# Side-chain swaps in a minibinder against a Kyrpidia nucleotidyl transferase

Target, a nucleotidyl transferase from Kyrpidia (possibly one domain of it): MKAVIMAGGRGQRLRPLTDVIPKPLLPLDGVPMVEILIRQLKSQGFDDLVLTVGYRADLLRTYLGGGEAFGARITYIEETEPRGTAGGLSQLPADQPLLVVNGDILTTAGFCDIAAKHEEYGAALTLVSYPSEIPVDFGVLHTQGERVLRVEEKPRLPALVSTGIYVLSPDALAMVPDGRCDMTDLIGRLIAEGRRVCHYPLSGVWIDVGRMEDFRRAQKLFAADKGRFLPSPSKVKRKE

Starting minibinder, 77 residues: GEDEEDEQEERREILDAIIEFILLVKARARNTGKDRDDKNNKKQIEALKDLIKKAKKVADDEDFKEALDKIIKELER

Structure prediction before any mutation:
């Protein structure tokens, strides 16, 4: 199975850091985030990798090369116009399933387990979900007509959020249009066409590095227990 | 105040991360053991010099600029 790493975003909320460093190359205690992902993917049997690149593609190519340092093959799709989070996938053959991952995350995700569950589900697309809580910075009212029954002050509302990790079957890939398409657009089309869209609930760590506080948290967590994220070479071949 | 010290600490973190990244790129460029092609090595050195030039624009910090200048001198040896 091929894997696609989405590495094209500019990372505006991390300026001025991202004026120099493309977000997937931000180092966590000496290791760039995208390198952690590549090593995780390689150790789980994903050694044919595609990076979608845009902003500072030159640095991504310089650092990652053809993937030789990781025992992987890396090819690049450079997007000169924004295609959204799914549109670039139309440039890939729709003849086998595809794993898609954002390049700016820290995770303990079991990518091979996710791929295996996708096939077990019989899904056109499997979305990896993560249980989260959304803070509301206001009082939330519970009413009956004009009467206020109670006020919930600054609650944290539970939600299952999308992690930006997906597995797509050939059927889903064939539905990616030419041009701009976000993954949420593709998912909506699949559902409207009656195609099977499932989710895989992720346990463990998932951090989308969007702000300096996320970057600090990812740094601390990775530095505290690198073995949780980086593969152990002696254990890989026991995987089913 | 406290906000000013937080901003100074965040600024220091940013500059340190930039230096760390440049050193990682430098190490990767030097350790591509498959091919010591002079053309490929020159492209990587030029990309690294351009990266350092961009990094200098981030801050007018003397220690930061001195660290970057040391890296440039090592590339020219």
């Amino acid at each position: 199975m091929k894997a696609v790493i989405m590495a094209g975003g500019r990372g505006q909320r991390l300026r001025p850091l991202t004026d120099v460093i493309p977000k997937p190359l931000l180092p966590l205690d000496g290791v760039p985030m995208v390198e952690i992902l590549i090593r995780q993917l390689k150790s789980q049997g994903f050694d044919d990798l595609v990076l979608t690149v845009g902003y500072r593609a030159d640095l991504l190519r310089t650092y990652l090369g053809g993937g030789e340092a990781f025992g992987a093959r890396i090819t690049y799709i450079e997007e000169t116009e924004p295609r959204g989070t799914a549109g670039g996938l139309s440039q890939l053959p729709a003849d086998q399933p595809l794993l898609v991952v954002n390049g700016d995350i820290l995770t303990t995700a079991g990518f091979c387990d996710i791929a295996a569950k996708h096939e077990e589900y019989g899904a056109a697309l499997t979305l990896v979900s993560y249980p989260s809580e959304i803070p509301v910075d206001f009082g939330v009212l519970h009413t009956q007509g004009e009467r206020v029954l109670r006020v919930e002050e600054k609650p944290r509302l539970p939600a299952l959020v999308s992690t930006g990790i997906y597995v797509l079957s050939p059927d889903a890939l064939a539905m990616v249009p030419d041009g701009r398409c976000d993954m949420t657009d593709l998912i909506g089309r699949l559902i409207a066409e009656g195609r099977r869209v499932c989710h895989y609930p992720l346990s463990g760590v998932w951090i989308d590095v969007g702000r300096m506080e996320d970057f600090r948290r990812a740094q601390k967590l990775f530095a505290a227990d690198k073995g949780r994220f980086l593969p152990s070479p002696s254990k890989v071949k026991r995987k089913e | 105040g406290e906000d000013e010290e937080d901003e100074q600490e965040e600024r220091r973190e940013i500059l340190d991360a930039i230096i760390e990244f440049i050193l990682l790129v430098k190490a990767r460029a030097r350790n591509t053991g498959k091919d010591r092609d002079d053309k490929n090595n020159k492209k990587q050195i030029e990309a690294l010099k351009d990266l350092i030039k961009k990094a200098k624009k981030v801050a007018d910090d003397e220690d930061f600029k001195e660290a970057l200048d040391k890296i440039i001198k090592e590339l020219e040896r």

The site on the target was largely hydrophobic, with P16, L17, V20 and I21 adjoining a surface formed by L25, P27, P32, L59 and Y63. M212 and F215 extended it on one side, and the charged residues D19, D29, E35, R56 and R216 lay around it. The binder met this site with its first two helices.

All structures and binding outcomes described here were computed, and none was measured. Each variant carried one swap and was compared with the incumbent, the best design up to that point.

## The first helix along the hydrophobic surface

The first variant, F21H, replaced a phenylalanine in the binder's first helix that lay against target I21, L25 and L59. The modelled interface deteriorated sharply. No reliable binding pose emerged, so the histidine's contacts could not be assigned. A smaller, polar ring probably covers these aliphatic side chains poorly, and they offer it no hydrogen-bond partner.

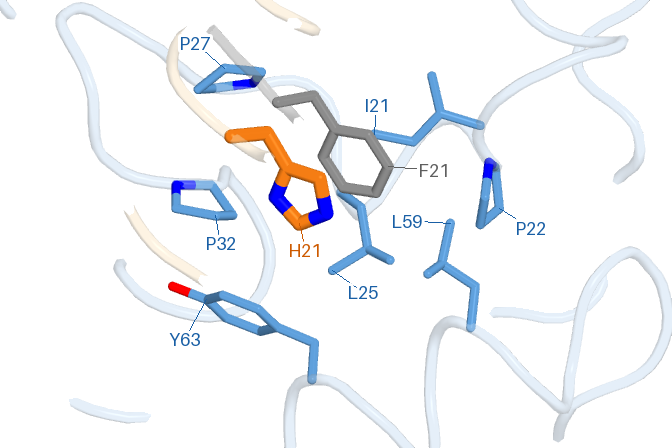
The F21H swap near target I21, L25, L59 and Y63, with the old side chain in gray, the new one in orange and target residues in blue. Each close-up shows one of several predicted models, with close polar atoms joined by dashes; the text follows the consensus of the predictions, so the two can differ.

Farther along that helix, R28L removed an arginine that formed a salt bridge with target E35 and both hydrogen-bonded to and rested on target Y63. The result was a large deterioration of the modelled interface. Here too the complex could not be placed with confidence. Leucine lacks arginine's reach, charge and hydrogen-bond donors, and any of these losses could have mattered.

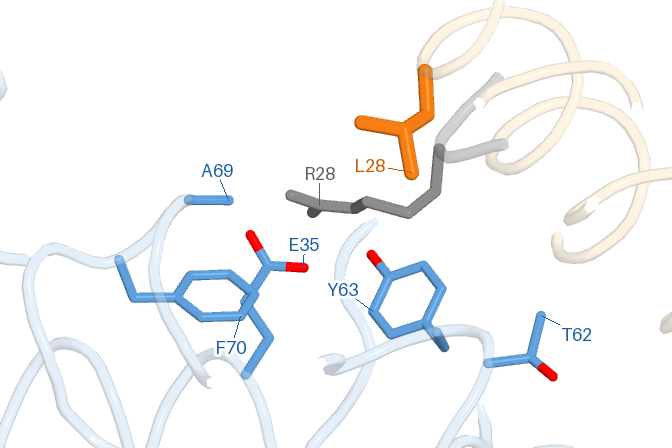
The R28L swap beside target E35, Y63 and F70.

I14Q placed a polar amide where a first-helix isoleucine had touched target P16, L17 and M212. The modelled interface improved, and the variant became the incumbent. Glutamine kept all three neighbors. Elsewhere, binder I18 reached target L17 and binder F21 added target P27 and Y63, although binder L24 lost P27. A flexible side chain with a polar tip may have let the helix settle more favorably, with its methylene groups still supplying some packing.

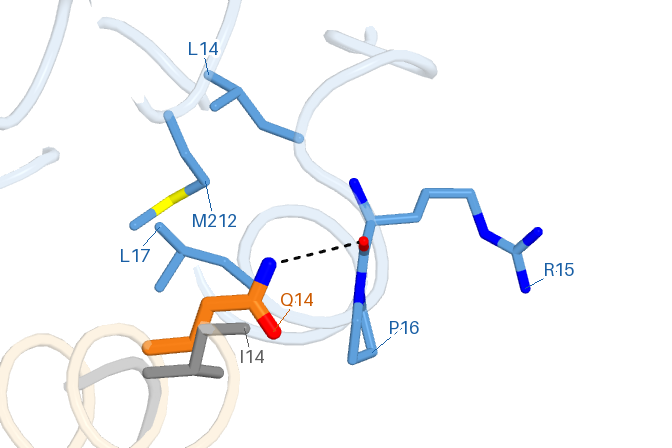
The I14Q swap among target P16, L17 and M212.

## Charged residues around the rim

On the I14Q background, E20T shortened a first-helix glutamate that leaned on target P27 and hydrogen-bonded to the backbone of target G30, while sitting near the like charge of target D29. This swap made the modelled interface deteriorate. Threonine retained only P27, although binder I18 and F21 gained contacts with target I21 and P32, respectively. The backbone hydrogen bond was apparently worth more than relief from the nearby negative charge.

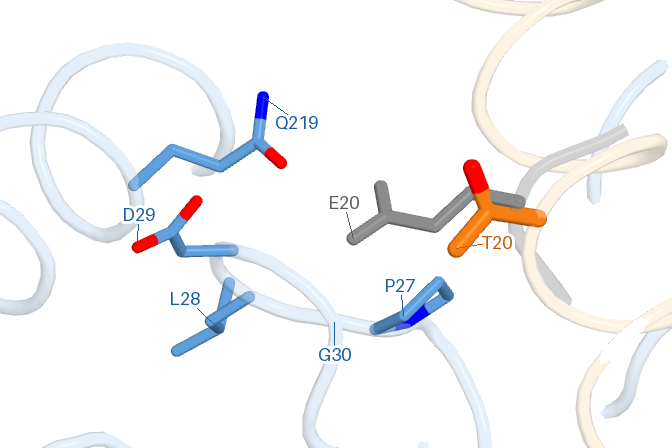
The E20T swap next to target P27, D29 and G30.

In the binder's second helix, D50Q neutralized an aspartate that formed a salt bridge with target R56 in the incumbent. The modelled interface deteriorated. Glutamine made no lasting contact with the target, which suggested that the negative charge was what engaged the arginine.

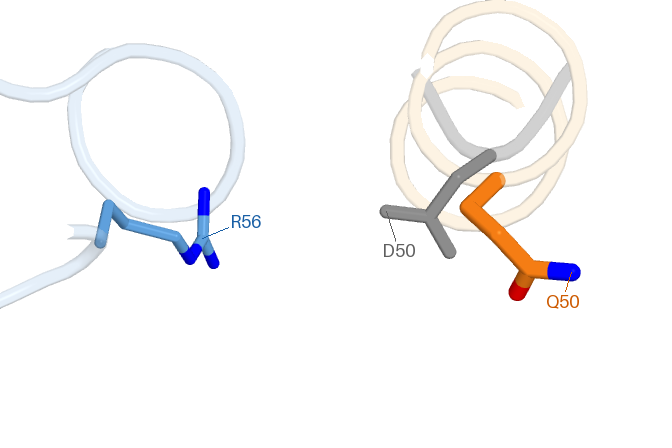
The D50Q swap opposite target R56.

E10N altered another acidic residue, an early first-helix glutamate that touched target M212 and paired with target R216. The modelled interface was essentially unchanged, and the incumbent stayed. Asparagine kept M212 and formed a hydrogen bond to R216. A neutral polar contact seemed sufficient, perhaps because binder E13 also paired with that arginine.

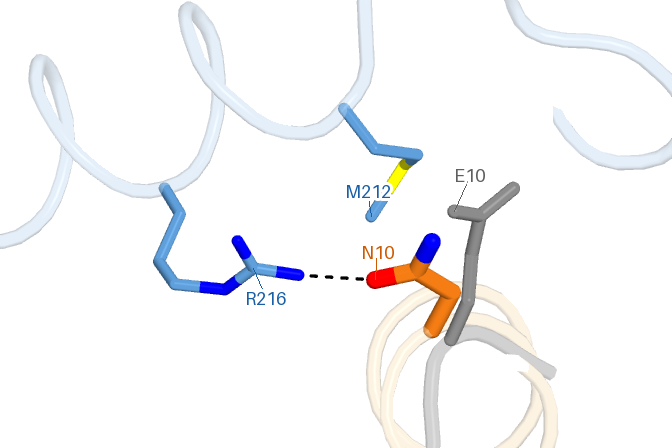
The E10N swap near target M212 and R216.

K54W put a large aromatic ring in place of a second-helix lysine that lay against target R56 despite their shared positive charge. A marked deterioration of the modelled interface followed. Tryptophan hydrogen-bonded to the backbone of target D19 and touched target V20, and binder R28 reached target F70. However, binder D50 lost its salt bridge to R56, binder F21 lost target L59, and binder V25 lost target Y63. Accommodating the ring may have shifted the binder at the expense of established contacts.

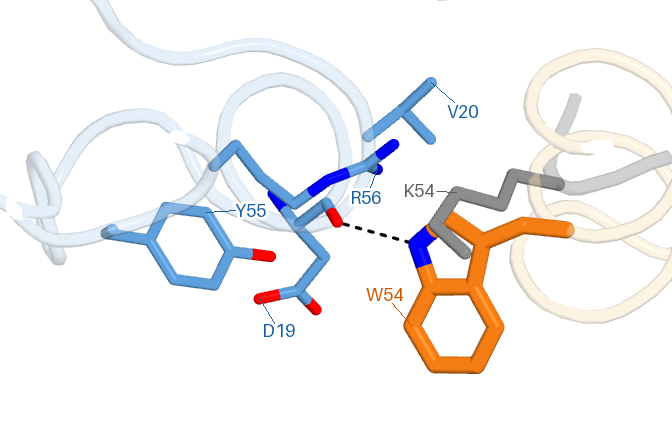
The K54W swap among target D19, V20 and R56.

At the same position, K54Q exchanged the lysine beside target R56 for a neutral residue of more similar size. The modelled interface deteriorated, though less than with tryptophan. Glutamine hydrogen-bonded to R56, but the salt bridge from binder D50 again disappeared, as did a contact between binder Q44 and target T62. Since both replacements lost that bridge, the lysine may have helped hold D50 and R56 in position, outweighing any repulsion.

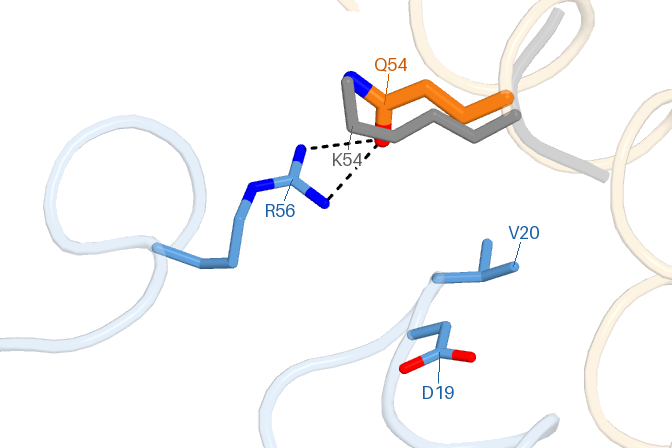
The K54Q swap beside target R56, D19 and V20.

Back in the first helix, E13A truncated a glutamate that both packed against target R216 and formed a salt bridge with it. The modelled interface held steady, and the swap was not carried forward. Alanine still touched R216, binder E9 took up a salt bridge with it, and binder F21 gained target P32. The cluster of acidic residues on this part of the helix probably made E13 replaceable.

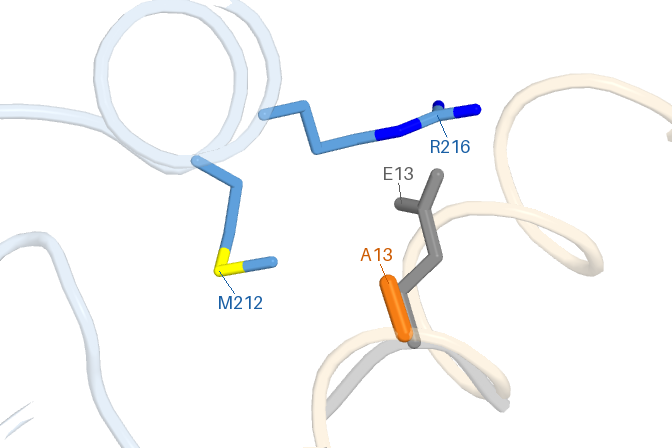
The E13A swap near target R216 and M212.

## The end of the second helix and the adjoining loop

V58E introduced a negative charge where a second-helix valine rested on target P16 and V20. The modelled interface deteriorated substantially. Glutamate lost both contacts and sat near the like-charged target D19. Binder L51 also lost target V20, and binder D50 and K54 both let go of target R56. New contacts from binder A17, I18 and L48 did not compensate. Charge repulsion and lost hydrophobic packing probably combined to displace the second helix.

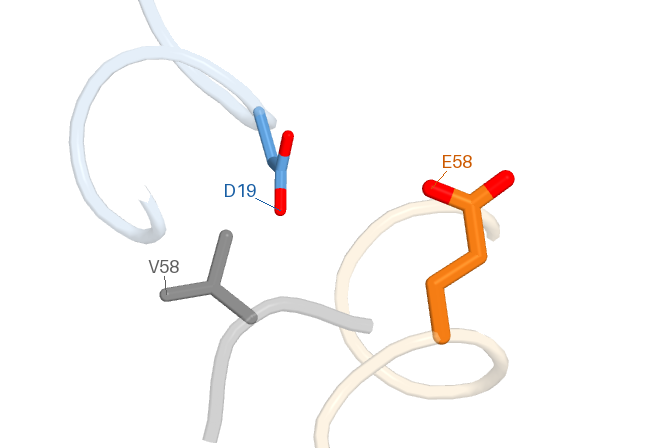
The V58E swap near target D19, with the old binder superimposed on the new pose.

In the binder loop just beyond this helix, A59Y enlarged an alanine that had no consistent contact with the target. With tyrosine there, the modelled interface improved, and the design carrying I14Q+A59Y became the incumbent. The ring lay against target P16 and V20, and the residue hydrogen-bonded to the backbone of target L17. Binder I18 gained target I21 and binder F21 gained target P32, while the salt bridge from binder E10 to target R216 dropped out. Tyrosine probably suited this spot because it could cover unused hydrophobic surface and also satisfy a backbone polar group.

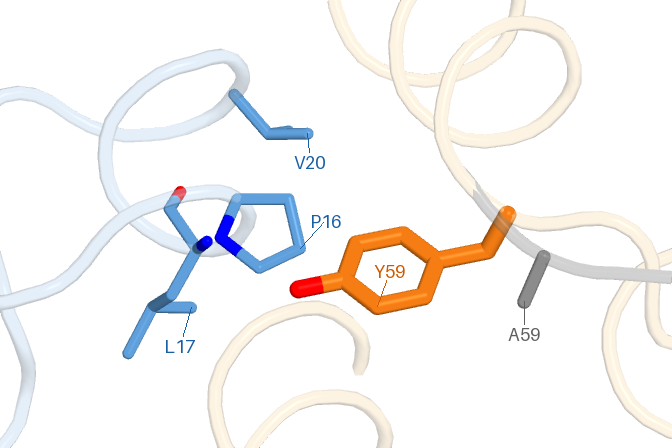
The A59Y swap beside target P16, L17 and V20.

## The first helix near target L17, M212 and F215

Q14H revisited binder position 14, where glutamine now touched target L17 and M212. There was no appreciable change in the modelled interface, so glutamine stayed. Histidine kept both contacts and added target P16. Binder E13 reached target M212, and salt bridges returned between binder E10 and target R216 and between binder R28 and target E35. The additional contacts brought no clear benefit, but the position evidently tolerated a second polar side chain.

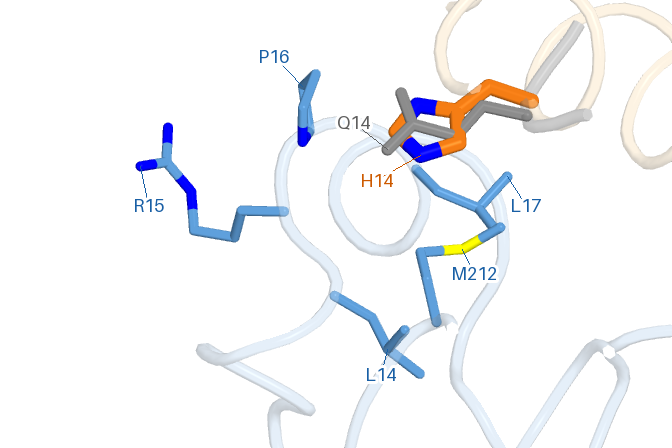
The Q14H swap among target P16, L17 and M212.

Q14L instead replaced that glutamine, next to target L17 and M212, with an aliphatic residue. The modelled interface deteriorated severely. Leucine touched the same two residues, but binder A17 lost target F215 and binder D50 lost its bridge to target R56. Binder R28 gave up its hydrogen bond to the backbone of target Y63 for a different bond to that residue, plus contacts with target E35 and F70. The local contacts did not explain the size of the effect. Still, glutamine had outperformed both isoleucine and leucine, and histidine had matched it, suggesting a preference for a polar group.

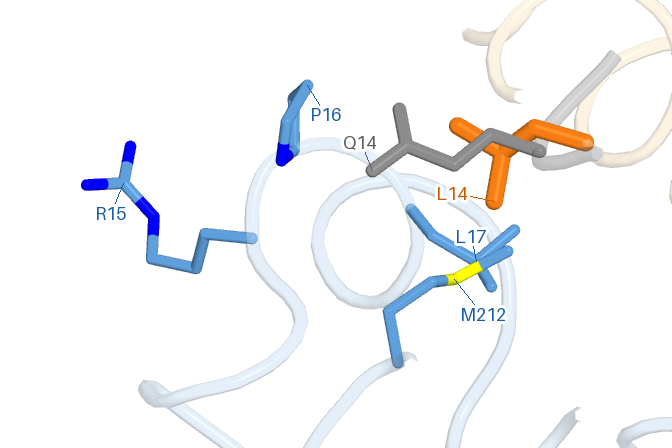
The Q14L swap among target R15, P16, L17 and M212.

One helical turn away, A17V added bulk to a binder alanine that touched target F215. The modelled interface neither improved nor deteriorated, and alanine was retained. Valine kept F215 and reached target L17 and P27. Binder E10 and R28 regained their salt bridges, while binder F21 lost target P32. There appeared to be room for a slightly larger hydrophobic residue, with no net reward for filling it.

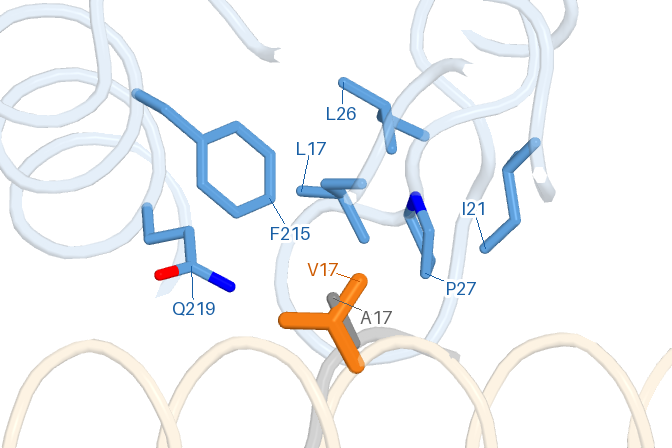
The A17V swap among target L17, P27 and F215.

## The amino-terminal part of the first helix

E2L changed a glutamate at the start of the binder that made no persistent contact with the target. The modelled interface remained much as before, and the swap was set aside. Leucine made no such contact either, as expected for a position remote from the site.

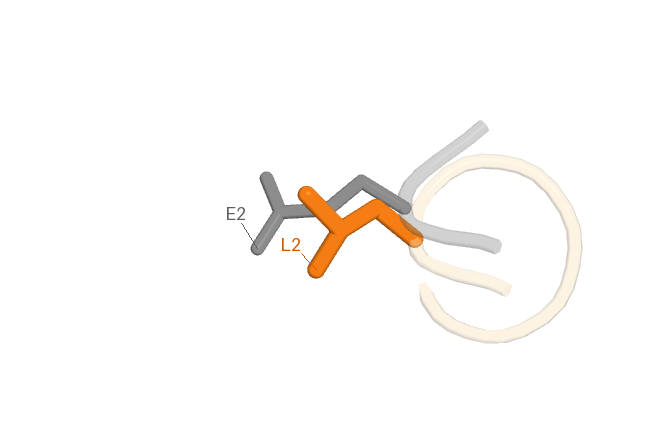
The E2L swap, with no target residue close enough to be drawn.

E10W replaced the binder glutamate that, in this incumbent, touched only target M212. The modelled interface was comparable to that of the incumbent, which was kept. Tryptophan spread across target L14, M212 and F215, but binder Q14 lost M212 and binder A17 traded F215 for target P27. Binder D6 and R28 formed salt bridges with target R216 and E35, respectively. The ring seemed largely to take over surface that its neighbors had covered. With glutamate, asparagine and tryptophan all performing alike, position 10 appeared permissive.

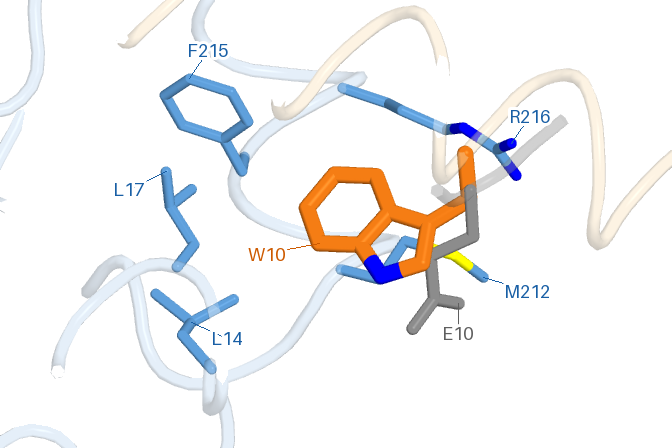
The E10W swap against target L14, M212 and F215.

## The second helix opposite target V20

A55F introduced an aromatic ring at a second-helix alanine that sat against target V20. This produced a large deterioration in the modelled interface. Phenylalanine touched target P16 as well as V20. Binder Q14 gained target P16, binder L48 gained target L59, and binder E10 paired with target R216, but binder F21 lost target P32 and Y63. The ring may have acted as a wedge where the helix approached the target closely, disturbing packing across the site.

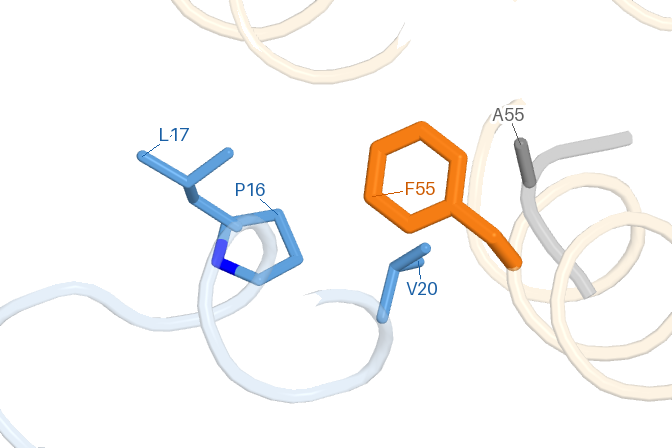
The A55F swap beside target P16, L17 and V20.

## What the predictions favor at this site

The best design overall carried I14Q+A59Y. Its modelled interface was confidently predicted and greatly improved over that of the starting design.

Final sequence: GEDEEDEQEERREQLDAIIEFILLVKARARNTGKDRDDKNNKKQIEALKDLIKKAKKVYDDEDFKEALDKIIKELER

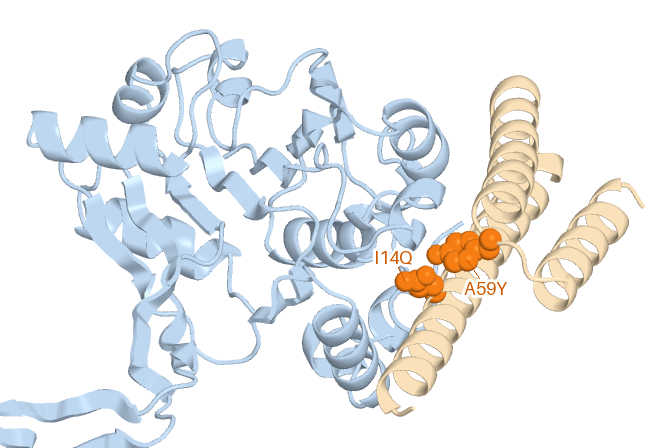
The whole final complex, with the target in pale blue, the binder in pale orange and the side chains that differ from the start as orange spheres.

The predictions favored a hydrophobic center built around binder F21, which covered target I21, L25, P27, P32 and Y63. Binder I18, L24, V25 and L51 added to this packing, although they were not varied. Around target P16 and V20, the preferred combination was a small residue at binder position 55, a hydrophobic one at 58, and a tyrosine at 59 that reached the target backbone. Position 14 did best with polar glutamine or histidine, despite its hydrophobic neighbors.

At the rim, the models favored keeping binder E20 for the backbone of target G30, binder R28 for target Y63 and sometimes E35, and binder D50 and K54 together for target R56. Binder positions 2, 10, 13 and 17 tolerated the swaps tried without a predicted gain. The changes to avoid were a polar ring at 21, leucine at 14 or 28, a large aromatic residue at 54 or 55, and a negative charge at 58. Removing an apparent like-charge conflict at 20 or 54 was also disfavored, probably because those side chains supported more valuable interactions.